# Reading the interface of a minibinder and a bacteriophage protein

The target, a bacteriophage protein from Burkholderia multivorans, or possibly one domain of it: MSLTPYMERPLNGGVQKLYRFENGFGASVVQHEFSYGGDTGQWELAVIRFDGDEWYLEYGTDITDDVIGRLDWDEVESLLSQISALQSA

The starting binder, a 90-residue minibinder: NSEFAGLEMTEDVFERVYEKVVRRSQNRVRAELVHRFPDADPEELKRLVREAVDRVAARLPPLLQEDVEAYEEIRRLAVPELFRRFGLSQ

Modelled complex:
């Protein structure tokens, strides 16, 4: 499974990486002043769902019903793999 | 003195439920802003999130029957206002 971001952009003191998978799901992975753990170099992940060119935070999967913070990168990769394995929306 | 239909509630139980709804709504608004509008000035976002959630929470009926409805109402009210203030897309 590819872990190459769909899009990556710098932020004020941080970064956002977007992931898009063929099942219609993806992830927004951020390190940011307002993100959980961002001040210590940790990551926050939200499961997202794409609708054409737009995307939205998705809270209804079995993976999580909220965002997940204070992640190291190995934990992010594990979640990305789980999201890519979701049944199509 | 309970406003929940068909339930007997003390004022203490009502206040605890209300505070949980407000706190959950603040967390949800923060998440939307961090992931959808990460370019915004962080201090302005923090203030706007707090104010928007507080305004919506003060206007929510005490009888909100479901946490999901409270979250959706706050998201509906807070996110468009933040779009306008930051000049962000649509």
């Amino acid at each position: 499974m590819s872990l190459t971001p769909y899009m990556e952009r710098p932020l004020n003191g941080g970064v956002q990486k977007l992931y898009r998978f063929e099942n219609g799901f993806g992830a927004s992975v951020v390190q940011h002043e307002f993100s959980y753990g961002g001040d210590t170099g940790q990551w926050e992940l939200a499961v997202i769902r794409f609708d054409g060119d737009e995307w939205y935070l998705e809270y209804g999967t079995d993976i999580t019903d909220d965002v997940i913070g204070r992640l190291d990168w190995d934990e992010v990769e594990s979640l990305l793999s789980q999201i890519s394995a979701l049944q199509s929306a | 003195n309970s406003e929940f239909a068909g339930l007997e509630m003390t004022e203490d139980v009502f206040e605890r439920v209300y505070e949980k709804v407000v706190r959950r709504s603040q967390n949800r608004v923060r998440a939307e802003l961090v992931h959808r509008f990460p370019d915004a000035d962080p201090e302005e976002l923090k203030r706007l999130v707090r104010e928007a959630v507080d305004r919506v929470a003060a206007r929510l009926p005490p009888l909100l029957q479901e946490d999901v409805e409270a979250y959706e109402e706050i998201r509906r009210l807070a996110v468009p206002e933040l779009f306008r203030r930051f000049g962000l897309s649509q």

The site combines target strands, carrying Q16, S28, E44, W55 and L57, with loops carrying F34, Y36 and Y59. The binder meets it mainly through its first helix and the loop that follows. All structures and binding effects here are computed rather than measured, and may be mistaken.

Each mutant is compared with the parent, the best design so far, and its swaps are carried forward only if it improves on that parent.

## The first helix and its neighbours

In the starting binder, R28 rests on target Y59, E32 touches target L57 and hydrogen-bonds to Y59, and E43, on the second helix, sits near the like-charged target E33. What does R28→H + E32→Y + E43→H do?

Result: The predicted effect is negative, and the complex cannot be modelled reliably. Any relief of charge repulsion seems outweighed, but no single swap can be blamed.

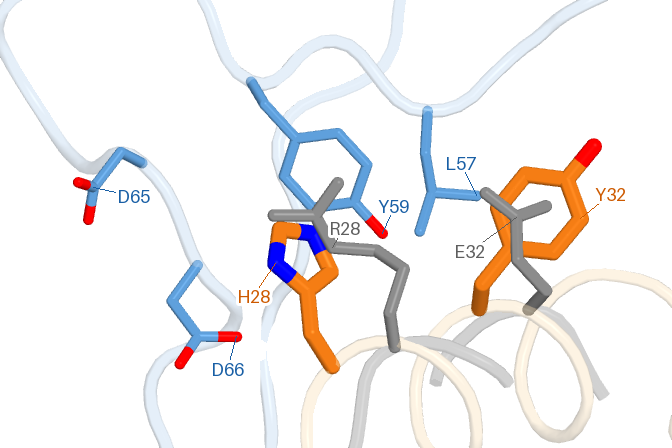
R28→H and E32→Y near target L57, Y59, D65 and D66, with old side chains gray, new ones orange and target residues blue. Dashes in these pictures mark polar contacts in a single prediction; the text counts only contacts that most of the models share.

What if R28→A alone trims the side chain lying against target Y59?

Result: The mutant is predicted to bind more weakly. Its placement is uncertain, but alanine is probably too short to cover the tyrosine ring.

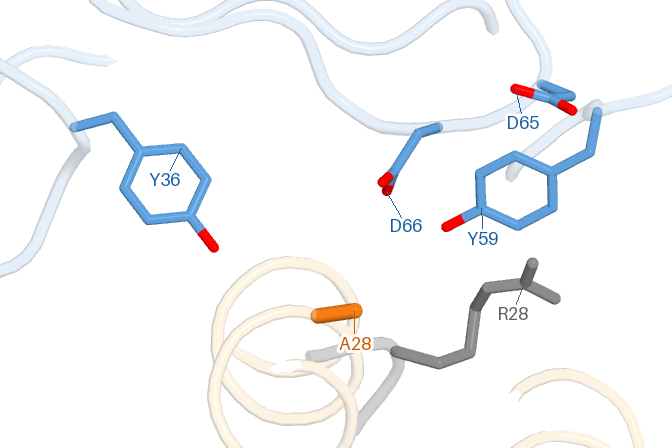
R28→A with target Y36, Y59, D65 and D66.

Binder H35 nestles against target V30 and A46, hydrogen-bonding to S28 and E44 and, through its backbone, to Q16. How does H35→V fare?

Result: A large predicted loss, with no dependable bound structure. Valine's side chain cannot form hydrogen bonds, so it would likely leave the pocket's polar groups unsatisfied.

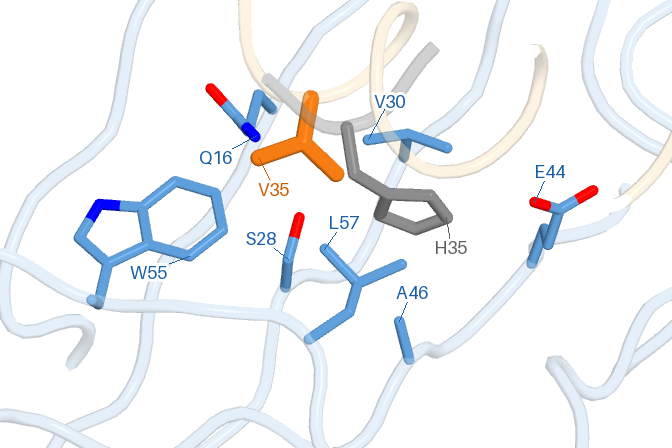
H35→V overlaid on the parent's pose, among target Q16, S28, V30, E44 and A46.

Binder R30 forms a salt bridge with target E44, hydrogen-bonds to the backbone of F34 and leans on Y36, while binder A31 touches target V67. What follows from R30→Y + A31→L?

Result: Predicted affinity is much lower, and the new contacts are unclear. Losing the charge pair, crowding the space around alanine, or both could be responsible.

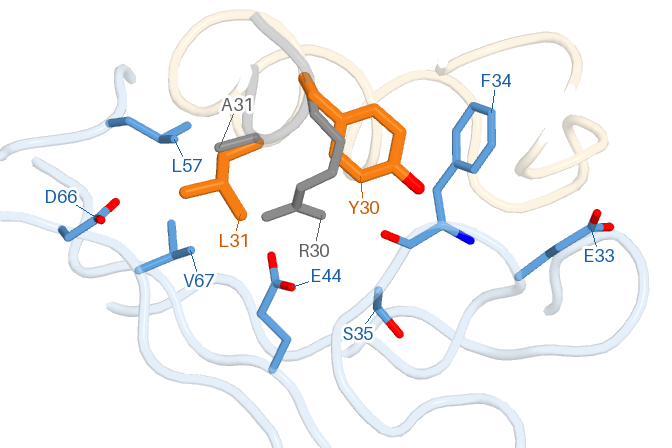
R30→Y + A31→L overlaid on the parent's pose, near target F34, E44 and V67.

## The loop and the end of the helix

In the binder's loop, P38 touches target R9 and L11, and its backbone hydrogen-bonds to target H32. Binder E32 meets target L57 and Y59. What about E32→Q + P38→W?

Result: A large predicted gain, and this mutant becomes the parent. W38 hydrogen-bonds to target N12 and lies against N12 and F34, whereas Q32 only grazes its neighbours. New hydrogen bonds also link binder N27, R30 and V34 to target D66, Y36 and H32, respectively. The broad tryptophan ring is the likelier contributor, though this pair alone cannot establish that.

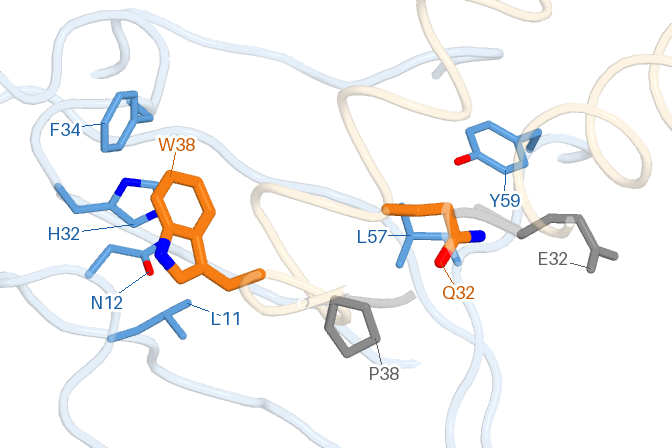
E32→Q + P38→W near target N12, F34, L57 and Y59, with the earlier binder overlaid on the mutant's pose.

Binder R30 and H35 both engage target E44, while Q32 brushes target L57 and Y59. Where does R30→G + Q32→W + H35→M lead?

Result: This is a far poorer predicted binder, without a trustworthy pose. Both partners of target E44 are gone, and glycine may also loosen the helix.

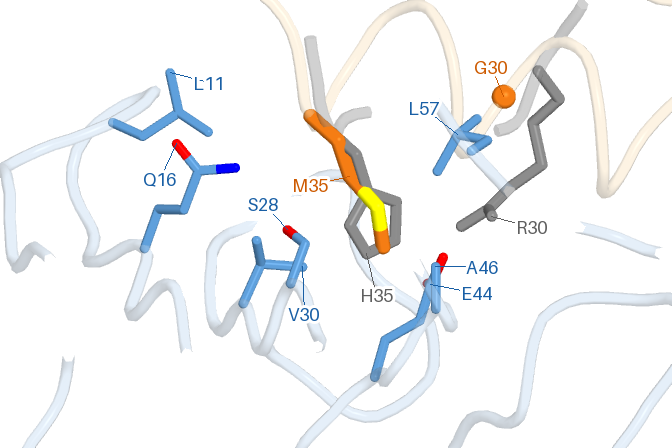
R30→G and H35→M with target Q16, S28, V30 and E44.

Binder R24 pairs with target D65, and Q32 has only its light contacts. Binder R36 pairs with target E54, touches W55 and Y56, and hydrogen-bonds to the W55 backbone. What comes of R24→Y + Q32→M + R36→F?

Result: Predicted affinity is about the same, so the parent stays. Y24 scarcely reaches target D65, M32 rests on target L57, and F36 covers target W55 and L57. Added nonpolar contact may offset the lost salt bridges.

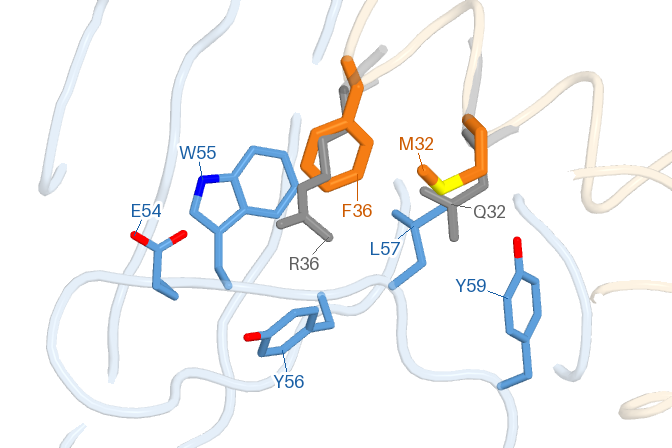
Q32→M and R36→F beside target E54, W55, Y56, L57 and Y59.

## The central pocket and its rim

Binder R28 lies on target Y59, R30 bridges to target E44, and A31 skims target L57, Y59 and V67. How does the design respond to R28→K + R30→L + A31→I?

Result: The predicted effect is strongly negative, and no convincing complex emerges. Leucine cannot replace arginine's polar bonds, and isoleucine may fit poorly at position 31, but the causes cannot be separated.

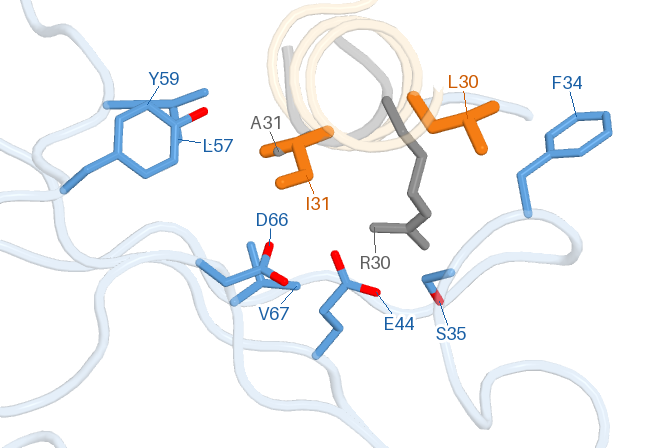
R30→L and A31→I near target F34, E44, L57 and V67.

Binder H35 hydrogen-bonds to target Q16, S28 and E44, and W38 sits against target N12 and F34. What happens with H35→Q + W38→M?

Result: The mutant is predicted to bind more weakly. Q35 keeps histidine's hydrogen-bond partners, while M38 touches target N12 but loses the hydrogen bond there and the contact with F34. Glutamine looks like a partial mimic of histidine, and the loss of either ring could explain the cost.

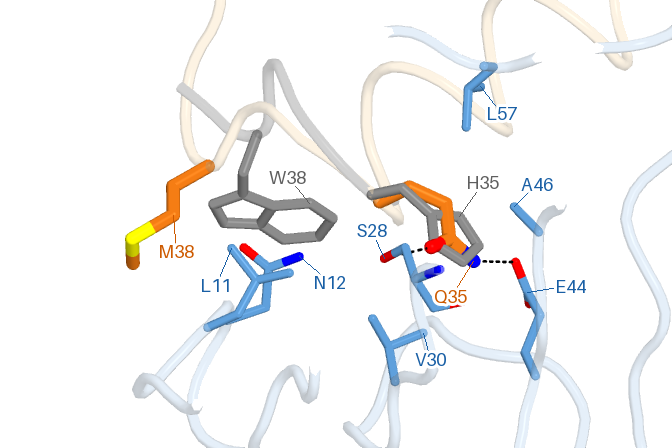
H35→Q + W38→M with target L11, N12, S28 and E44.

Suppose R30→Y + H35→N replaces both binder partners of target E44 with other hydrogen-bonding side chains. What then?

Result: Predicted affinity is far lower, and the binder's position is unresolved. Polarity alone seems insufficient: asparagine may fall short of groups that histidine and glutamine reach, and tyrosine lacks arginine's charge.

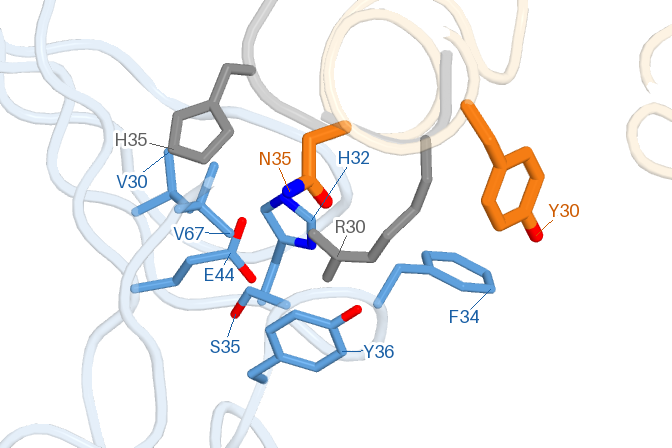
R30→Y + H35→N overlaid on the parent's pose, near target V30, F34, Y36 and E44.

And H35→D by itself, where the binder's histidine bonds to target S28 and E44?

Result: A large predicted loss, with no reliable contacts to inspect. Aspartate is short and would bring a negative charge close to target E44, which probably repels it.

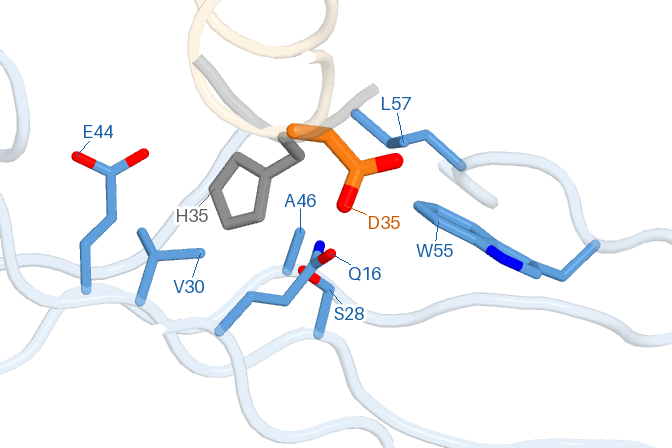
H35→D overlaid on the parent's pose, among target Q16, S28, V30 and E44.

## Against the target's loops

Binder V34 touches target H32 and S35, with a backbone hydrogen bond to H32, and binder R28 rests on target Y59. What is the effect of R28→Y + V34→I?

Result: A poorer predicted binder. Y28 still meets target Y59, and I34 touches target H32 and F34. Binder W38 shifts from target F34 to L11, and binder N27 loses its bond to target D66. These contacts do not clearly explain the loss.

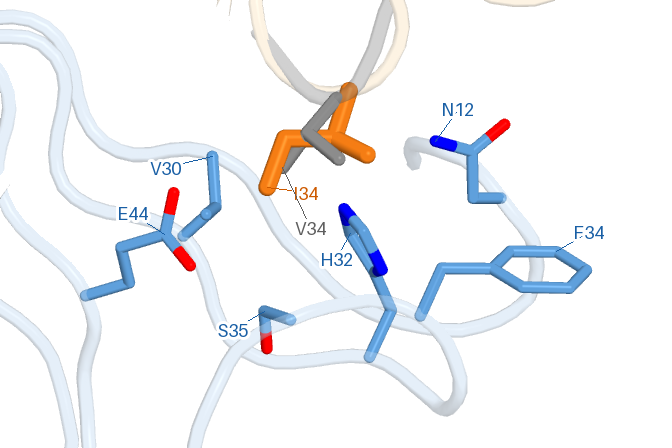
V34→I with target N12, H32, F34 and S35.

What does R28→H do alone, in place of the arginine lying on target Y59?

Result: The mutant is predicted to bind more tightly and becomes the parent. H28 stays against target Y59, bonds to it through its own backbone, and hydrogen-bonds to the backbone of target D65. Binder Q32 and R55 also engage Y59, so the compact ring may allow a closer fit there.

Binder W38 and N27 change just as in the previous mutant, so those shifts alone are unlikely to explain either outcome. The first mutant also carried H28, a reminder that a combination can say little about its parts.

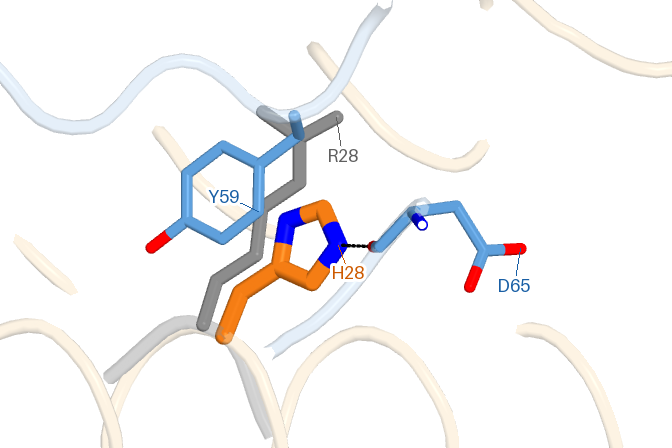
R28→H beside target Y59 and D65.

## The helix tip, the loop and outlying positions

Binder R36 now lies against target W55 and hydrogen-bonds to its backbone. How does R36→A compare?

Result: Predicted binding is essentially unchanged, and the parent is kept. A36 still touches target W55, while binder W38 gains contact with target N12 and H35 loses contact with target L45. Arginine's hydrogen bond appears dispensable.

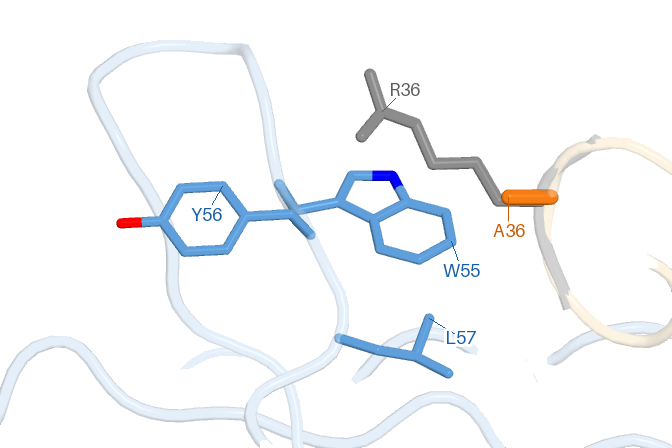
R36→A beside target W55, Y56 and L57.

In this parent, binder W38 rests on target R9 and L11. What if W38→P restores the starting residue?

Result: The predicted effect is strongly negative, leaving no well-defined complex. Proline presumably covers too little of this patch. This single swap supports tryptophan as the main source of the earlier predicted gain from E32→Q + P38→W.

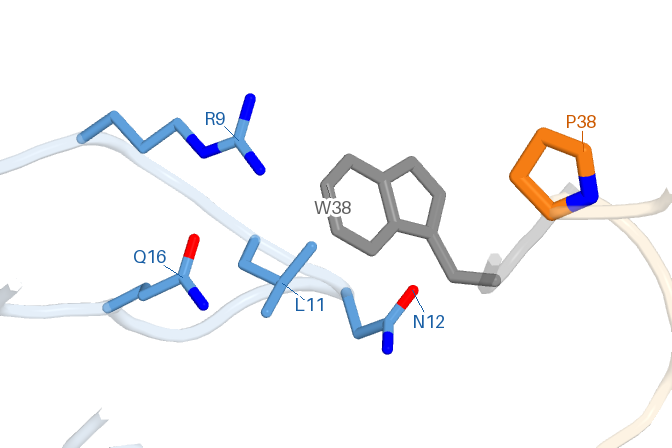
W38→P overlaid on the parent's pose, near target R9, L11, N12 and Q16.

Binder Q32 hydrogen-bonds to target Y59, R36 holds target W55, and D41 in the binder's loop has no lasting target contact. What does Q32→E + R36→K + D41→T bring?

Result: Predicted affinity is higher, and all three swaps pass into the parent. E32 keeps the bond to target Y59 and adds contact with L57, K36 reproduces arginine's contacts, and T41 remains without a steady partner. Binder W38 also picks up target N12. The added packing may help, but no one swap can be credited.

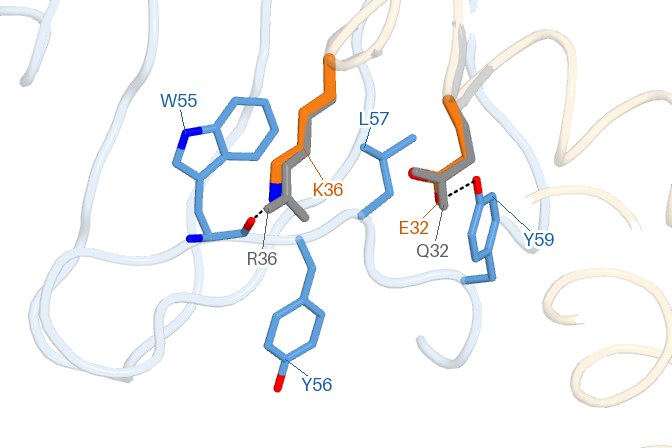
Q32→E and R36→K with target W55, Y56, L57 and Y59.

Binder V17, earlier in the first helix, makes no consistent contact with the target. What does V17→L change?

Result: The predicted effect is neutral, and valine stays. L17 does not engage the target either, which probably explains why this mild swap matters so little.

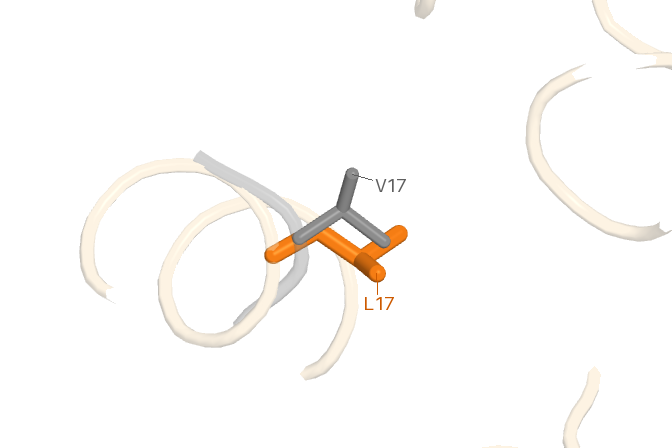
V17→L, with no target residue near enough to be drawn.

## What the target wants

The best design overall is a far better predicted binder than the start and has a confidently modelled interface. It differs from the start by R28→H + R36→K + P38→W + D41→T, with position 32 back at glutamate.

Its sequence: NSEFAGLEMTEDVFERVYEKVVRRSQNHVRAELVHKFWDATPEELKRLVREAVDRVAARLPPLLQEDVEAYEEIRRLAVPELFRRFGLSQ

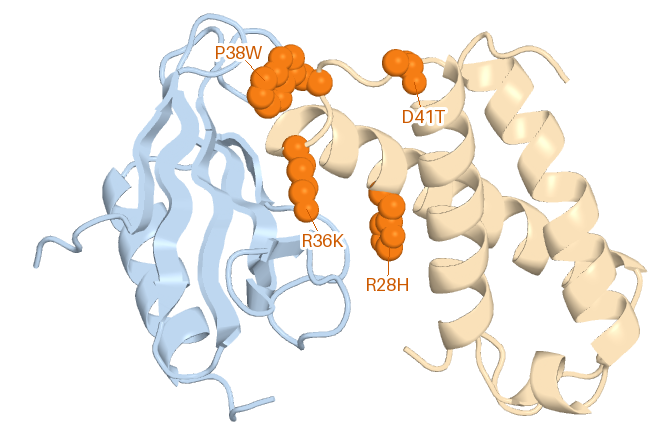
The whole final complex, with the target pale blue, the binder pale orange and side chains that differ from the start as orange spheres.

The predictions favor histidine at binder position 35, where it fills a partly nonpolar pocket and hydrogen-bonds to target S28 and E44. They favor tryptophan at 38, spread over target R9, L11 and N12, and histidine at 28, combining contact with target Y59 and a bond to the D65 backbone. Single swaps support all three. Arginine at 30, paired with target E44, also looks worth keeping: every mutant lacking it shows a large predicted loss, although each carries other swaps.

The best design retains a small alanine at 31, glutamate at 32 against target L57 and Y59, and valine at 34, but none is tested alone. Binder position 36 is more forgiving, with large and small side chains alike reaching target W55. The predictions argue against valine or aspartate at 35, proline at 38 and alanine at 28, and, less directly, against removing the positive charge at 30.